Design review of a minibinder against a DUF4912 domain-containing protein

The binder covers two neighboring surfaces of a DUF4912 domain-containing protein from Bacillota. One is made of strands and loops, where prolines and hydrophobic side chains lie among arginines. The other is a largely helical stretch near the C-terminus, rich in nonpolar residues.

Target sequence: MAVKPQGLLNRETLPEYYEEDRLVLLPRDPYSLFAYWEISVSTREHIRESWGEDIWRSSFPVLRICKHRWSRQGTIDNVTDINLKHGANNWYVHVNSPDHFYHAELGWRRPEGTFFSLLCSNLVRTPRDSISDLIDENWQLPDWKSRKLFRRISVYHLSSPELIRRLQK

The starting design is an 80-residue helical minibinder: SDEDYAKTVMYYFIEGSFSNALLTTENYAKFIGAKGAKKALEALYELVKKHAGEEDKEEFEYFEKFYNEAMKIIEEELQQ

The two are predicted to dock like this:
Amino acid sequence: MAVKPQGLLNRETLPEYYEEDRLVLLPRDPYSLFAYWEISVSTREHIRESWGEDIWRSSFPVLRICKHRWSRQGTIDNVTDINLKHGANNWYVHVNSPDHFYHAELGWRRPEGTFFSLLCSNLVRTPRDSISDLIDENWQLPDWKSRKLFRRISVYHLSSPELIRRLQK
Amino acid sequence: SDEDYAKTVMYYFIEGSFSNALLTTENYAKFIGAKGAKKALEALYELVKKHAGEEDKEEFEYFEKFYNEAMKIIEEELQQ
């Protein structure tokens, strides 16, 4: 079966919809992420042709969430598989750890139980759910007092209609 | 959503992670939508400006620096 990404990447054909295939992971809050993806019709048809109709119909889409160990990208602490609805192109992902690194893989669970990974996302760190004494080395905050304004706004506006009203104009 | 983007920027600012706020801006504008990113960032700017008092001047100017850099990223995406 030459449908794995490495097999597809070695083909000598003209570019197809594969260059449009992407999986993007974005932070949402300290305990959630947002996943967005696009899989071209060409890619879906190629996989269907390579696997055959019976295997394709019996496979279902999965979003695999990979939690990294705190200090090290590439060292996986935990893996969670999410069964997706057919046709979905995005998902709100609940996670249990702020200030942790995550990436995702998108693919299919085949009928024999194998996970076929088609796309791998960027790396994302969930924000902290509390104030940190750490200073961003690439961007200097004046001091710990400089975050007082944003704490005040956060207390009042996260449930406030004011932000929503401004977004609607 | 555009609201979620604005809230995420606030979370990163509270923790002092300006670089992550800019990276999030770039990825959101590029992959979700630059027009929505612009609206959300402008709405956040006005909200922060309304609540900034005189004692907040230094923090607000720091946020304005972020706003200008983030808007530059967003405007570049709008030209594509």

All structures and binding changes here come from a structure prediction model's assessment of each variant, not from measurement. Each step mutates the incumbent, the best design so far, and is compared with it. Mutations always refer to the binder.

Step 1. T8Q/N20W/D56Q makes the design far less likely to bind, by the model. In the incumbent, binder T8 in helix 1 rests on target P27 and hydrogen-bonds to the backbone of target R28. Binder D56, in a loop, touches target L149 and forms a salt bridge with target R152, while binder N20 only grazes target R125. The variant cannot be placed reliably. Disturbing two polar anchors may explain this, but the three mutations cannot be separated.

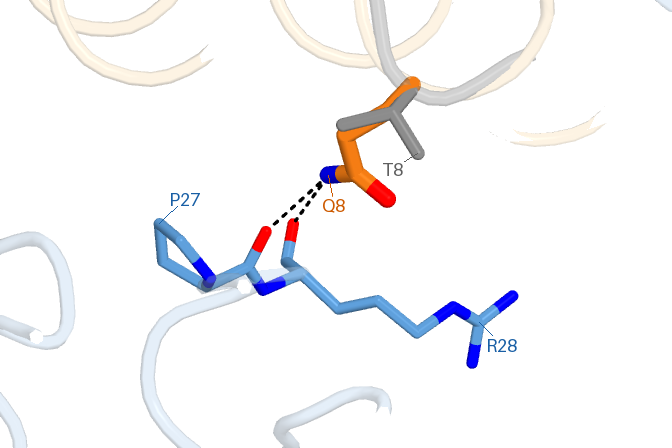
T8Q beside target P27 and R28, with the old side chain gray, the new one orange and the target's residues blue. Each close-up shows one of several predicted models, with close polar atoms joined by dashes; some don't hold up in repeat predictions, and the text doesn't count them.

Step 2. With E3L/A6V/H51E, predicted binding becomes much less likely. Binder E3, in the N-terminal loop, originally lies against target I164 and L167, and binder A6 brushes target L163. Binder H51 in helix 3 meets target I153 and bonds through its backbone to target R152. The model finds no dependable arrangement for the variant, so there are no new contacts to show which mutation does the harm.

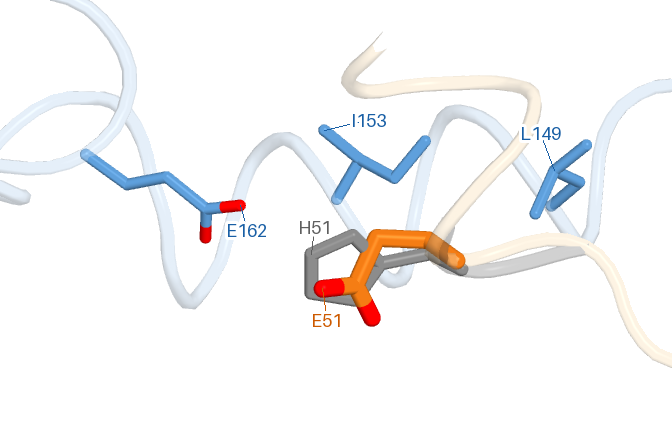
H51E laid onto the earlier design's pose, with target L149, I153 and E162.

Step 3. S1W alone leaves the design far less likely to bind in the prediction. The binder's terminal serine makes only glancing contact with target Y92, and with tryptophan the placement of the binder becomes uncertain. So slight a contact does not explain so large a loss. The starting design remains the incumbent.

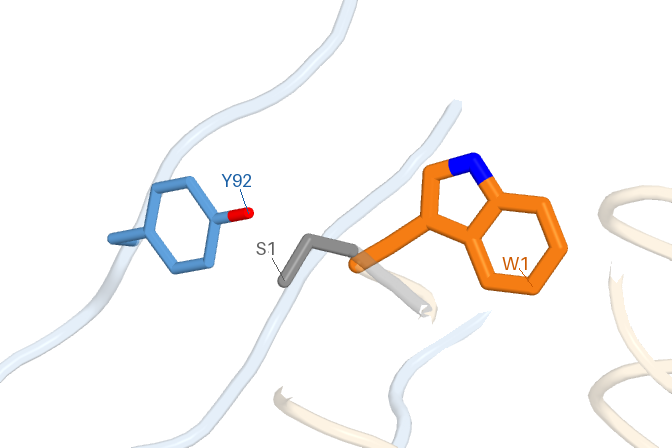
S1W near target Y92.

Step 4. The model finds D2N/H51E more likely to bind, and it becomes the incumbent. Binder N2 has no consistent contact, where aspartate skimmed target L167. Binder E51 keeps the histidine's contacts with target R152 and I153, and its negative charge may suit the nearby arginine, though neither mutation is tested alone. Elsewhere, binder Y28 gains contact with target L26 and a hydrogen bond to the backbone of target P27, while a few other contacts drop away. H51E is evidently tolerable in this company.

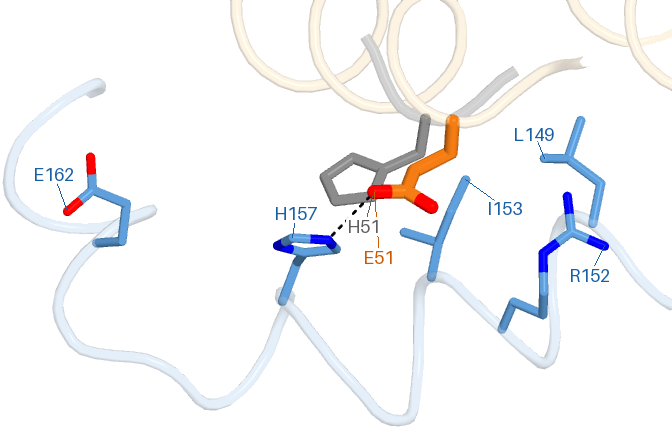
H51E among target L149, R152, I153, H157 and E162.

Step 5. N27L raises the predicted likelihood of binding and is carried forward. This helix 2 position lies against target L26 both before and after. Since the partner is unchanged and the mutation stands alone, the likely gain is a better chemical match: leucine can cover a nonpolar side chain without burying a polar amide.

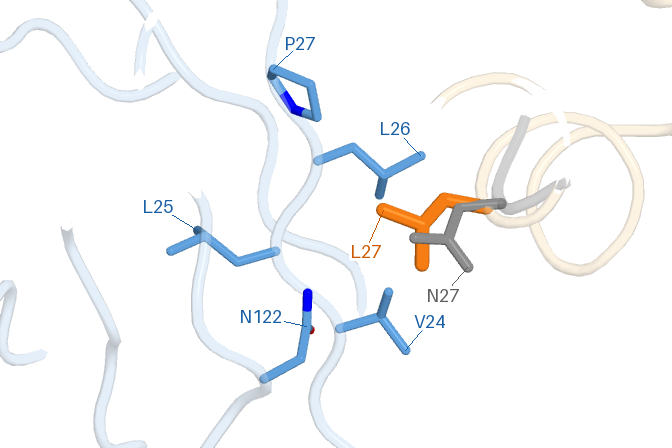
N27L with target V24, L25, L26, P27 and N122.

Step 6. Y28F/V48I/E51M/E59S is far less likely to bind, according to the model, and is dropped. Without its hydroxyl, binder residue 28 loses the hydrogen bond to target P27, and it scarcely reaches target L26. In helix 4, binder S59 gives up the glutamate's bonds to the backbone of target K148, L149 and F150. Binder I48 retains only target I153 of the valine's partners, while binder M51 adds target H157. The lost hydrogen bonds are a plausible cause, but no mutation is isolated.

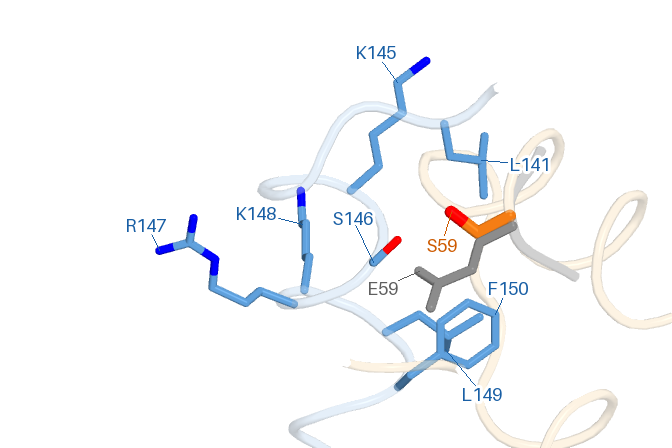
E59S with target L141 and the stretch from K145 to F150.

Step 7. E3L/L23E/V48I gives a new incumbent, modelled as more likely to bind. Binder L3 lies against target L163 and L167, a natural hydrophobic match, where glutamate touched target I164. Binder position 23 has no lasting contact in either form. Binder I48 in helix 3 keeps target I153 but leaves target L149 and F150. Binder S17 and N20 also gain hydrogen bonds to target R125. Both E3L and V48I appear in earlier losing sets, which shows how little a combined result says about each member.

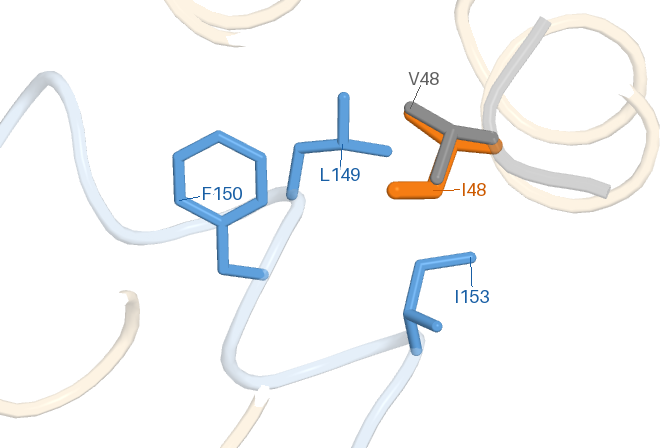
V48I beside target L149, F150 and I153.

Step 8. D4W/I48M/E51V lowers the modelled chance of binding. Binder W4 spreads over target L26, R28 and F34 but gives up the aspartate's salt bridge to that arginine. Binder M48 adds target L149 and F150, and binder V51 also reaches target L149. The extra nonpolar contact may fail to repay the lost salt bridge and the loss of binder Y28's hydrogen bond to target P27.

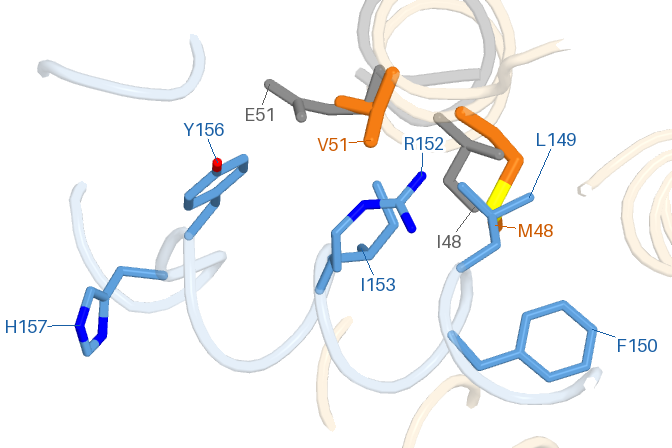
E51V and I48M with target L149, F150, R152, I153, Y156 and H157.

Step 9. After E15I, the model considers binding far less likely. Binder E15 in helix 1 forms a salt bridge with target R125, lies against target R128 and hydrogen-bonds to its backbone. Isoleucine can make neither polar interaction, and the variant has no reliable docking position. This single mutation suggests that a carboxylate near these arginines is a key anchor.

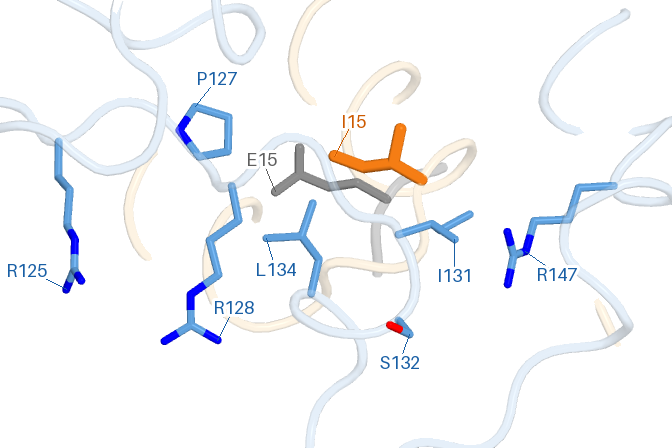
E15I with target R125, P127, R128, I131, S132, L134 and R147.

Step 10. Y11R/E59Q is less likely to bind, by the model. Binder Y11 in helix 1 lies across target D29, P30 and P127. Arginine keeps both prolines and adds contacts that include a salt bridge to target D129. Binder Q59 still touches target L149 and F150 but loses the glutamate's bonds to the target backbone. Either that loss or the removal of an aromatic ring from the prolines could outweigh the new charge pair.

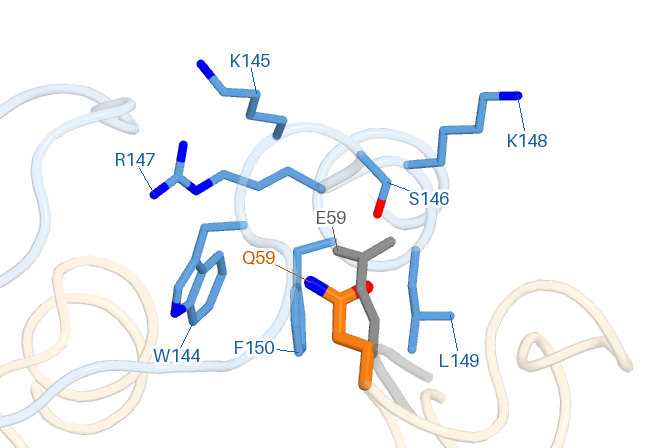
E59Q alongside target residues W144 through F150.

Step 11. For K7F/Y11W/F13S/E59L, the predicted likelihood of binding falls steeply. Binder F7 stays on target L158 but lacks the lysine's bond to its backbone, and binder L59 likewise loses the bonds to target K148 and L149. Binder W11 keeps the tyrosine's partners and adds target D129. Binder S13 still meets target F150, though with much less nonpolar surface than phenylalanine offers. Several of these costs may add up.

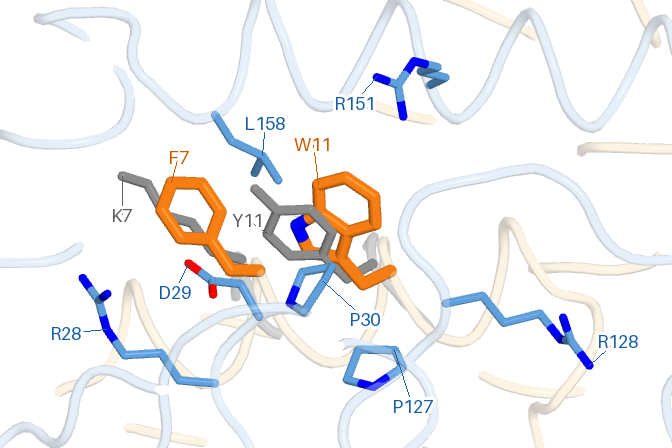
Y11W and K7F with target R28, D29, P30, P127, R128, R151 and L158.

Step 12. L3F makes binding less likely in the model. The binder's leucine sits against target L163 and L167, whereas phenylalanine finds no stable partner. Binder D4 also loses its packing against target R28, as binder M10 does against target L158. Hydrophobicity alone seems insufficient here, and the larger, flat ring probably fits less well.

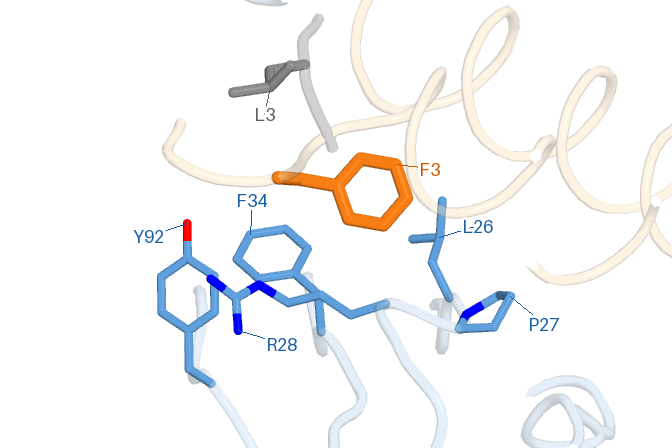
L3F, with the old binder laid onto the new pose, near target L26, P27, R28, F34 and Y92.

Step 13. The model rates E15R/L27K far less likely to bind. Arginine at binder position 15 would bring a positive charge up to target R125 and R128, and lysine at binder position 27 would put a charge beside hydrophobic target L26. No trustworthy complex emerges, so both explanations are inferences, but they agree with steps 9 and 5.

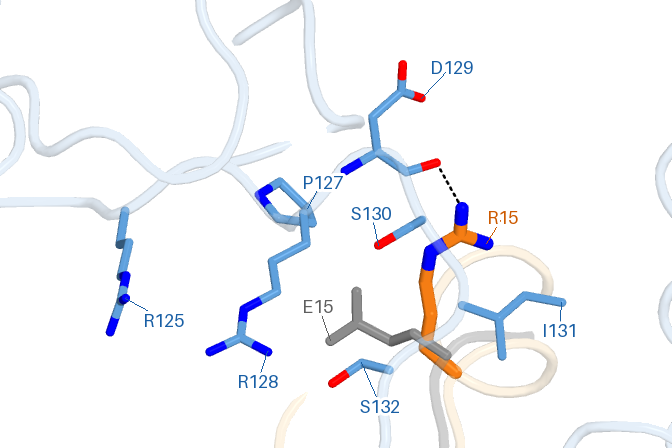
E15R with target R125 and the stretch from P127 to S132.

Step 14. M10L/E15S/K65R sharply reduces the computed chance of binding, leaving the step 7 design as incumbent. Binder S15 touches target R128 but makes neither the salt bridge nor the backbone bond, and binder S17 and N20 let go of target R125. Binder L10 loses the methionine's contact with target F150. New contacts, from binder R65 to target W139 and from the binder backbone to target D136, do not appear to compensate. Step 9 makes E15S the leading suspect.

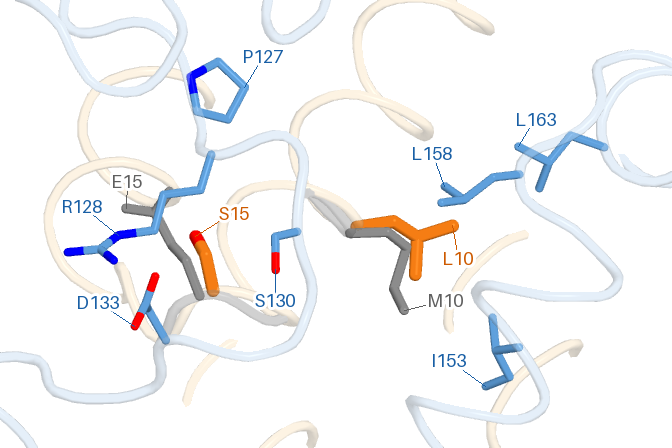
E15S and M10L with target P127, R128, S130, D133, I153, L158 and L163.

Step 15. N20V/L47F/E59M/Y62H is more likely to bind, by the model, and takes over as incumbent. Binder F47 in helix 3 nestles among target I153, L158 and L163, where leucine touched target H157. Binder M59 trades the glutamate's hydrogen bonds for packing against target L141, S146 and F150. Binder V20 loses the bond to target R125, and binder position 62 has no regular contact before or after. The pose shifts, and binder L3 now meets target R28, F34 and Y92. Better hydrophobic packing may account for the gain, but credit belongs to the whole set. Glutamate at binder position 59 proves replaceable, despite steps 6, 10 and 11.

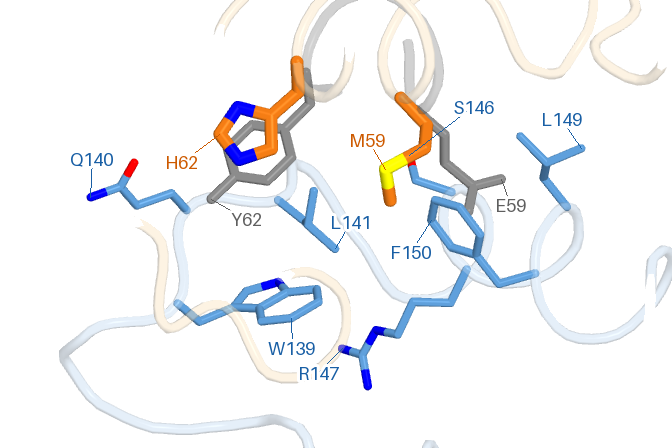
E59M and Y62H with target W139, Q140, L141, S146, R147, L149 and F150.

Step 16. With Y12E/I14F, the design is predicted to be far less likely to bind. In helix 1, binder Y12 lies against target P27 and P127 and hydrogen-bonds to the backbone of target R125. Binder I14 sits among target I131, F150, V155 and Y156. The model cannot settle on a placement for the variant. Glutamate would strip the prolines of a ring, and phenylalanine may crowd a close-fitting site, so either could be responsible.

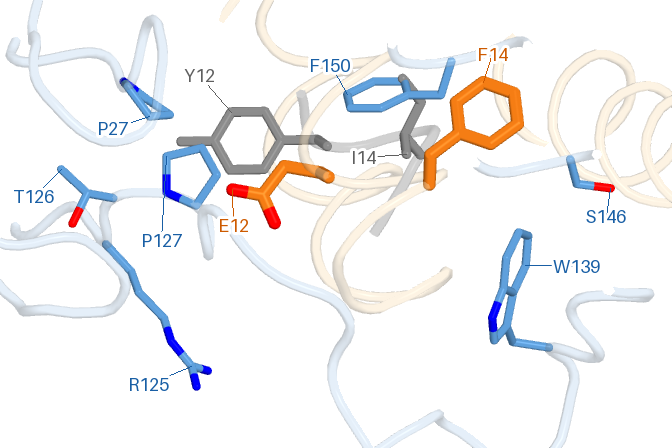
I14F and Y12E with target P27, R125, T126, P127, W139, S146 and F150.

The best design overall is the one from step 15, which carries D2N/E3L/N20V/L23E/N27L/L47F/V48I/H51E/E59M/Y62H. The model finds it far more likely to bind than the start and predicts its interface with confidence.

Final sequence: SNLDYAKTVMYYFIEGSFSVALETTELYAKFIGAKGAKKALEALYEFIKKEAGEEDKEMFEHFEKFYNEAMKIIEEELQQ

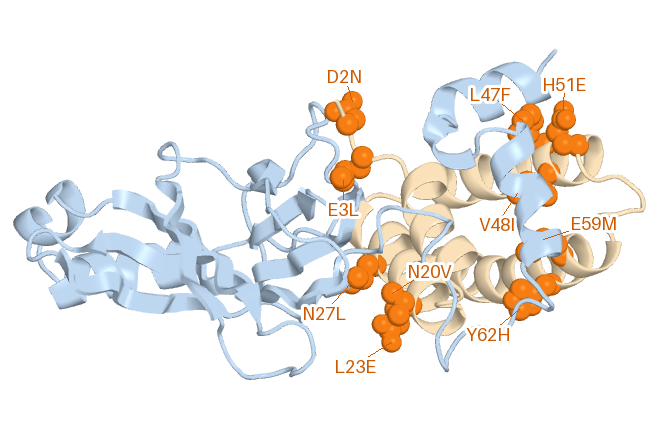
The whole final complex, with the target pale blue, the binder pale orange and the side chains that differ from the start shown as orange spheres.

The predictions favor a binder whose first helix joins the two target surfaces. The clearest preference is for glutamate at binder position 15, facing target R125 and R128. Around it, the best design keeps binder T8 on the backbone of target R28, binder Y11 and Y12 on the target prolines, and binder M10, F13 and I14 around target F150, although these positions are tested only in combinations. On helix 2, leucine is favored over asparagine at binder position 27, against target L26, and binder Y28 supplies a hydrogen bond beside it.

The target's helical surface appears to favor nonpolar side chains, with binder F47, I48 and M59 each arriving as part of a successful set, and acidic residues such as binder E55 and D56 pairing with target R152. The predictions argue against replacing binder E15 and against the large aromatics tried at binder positions 1 and 3. More tentatively, they disfavor charges at binder positions 11, 12 and 27, and giving up a salt bridge or hydrogen bond merely for added bulk.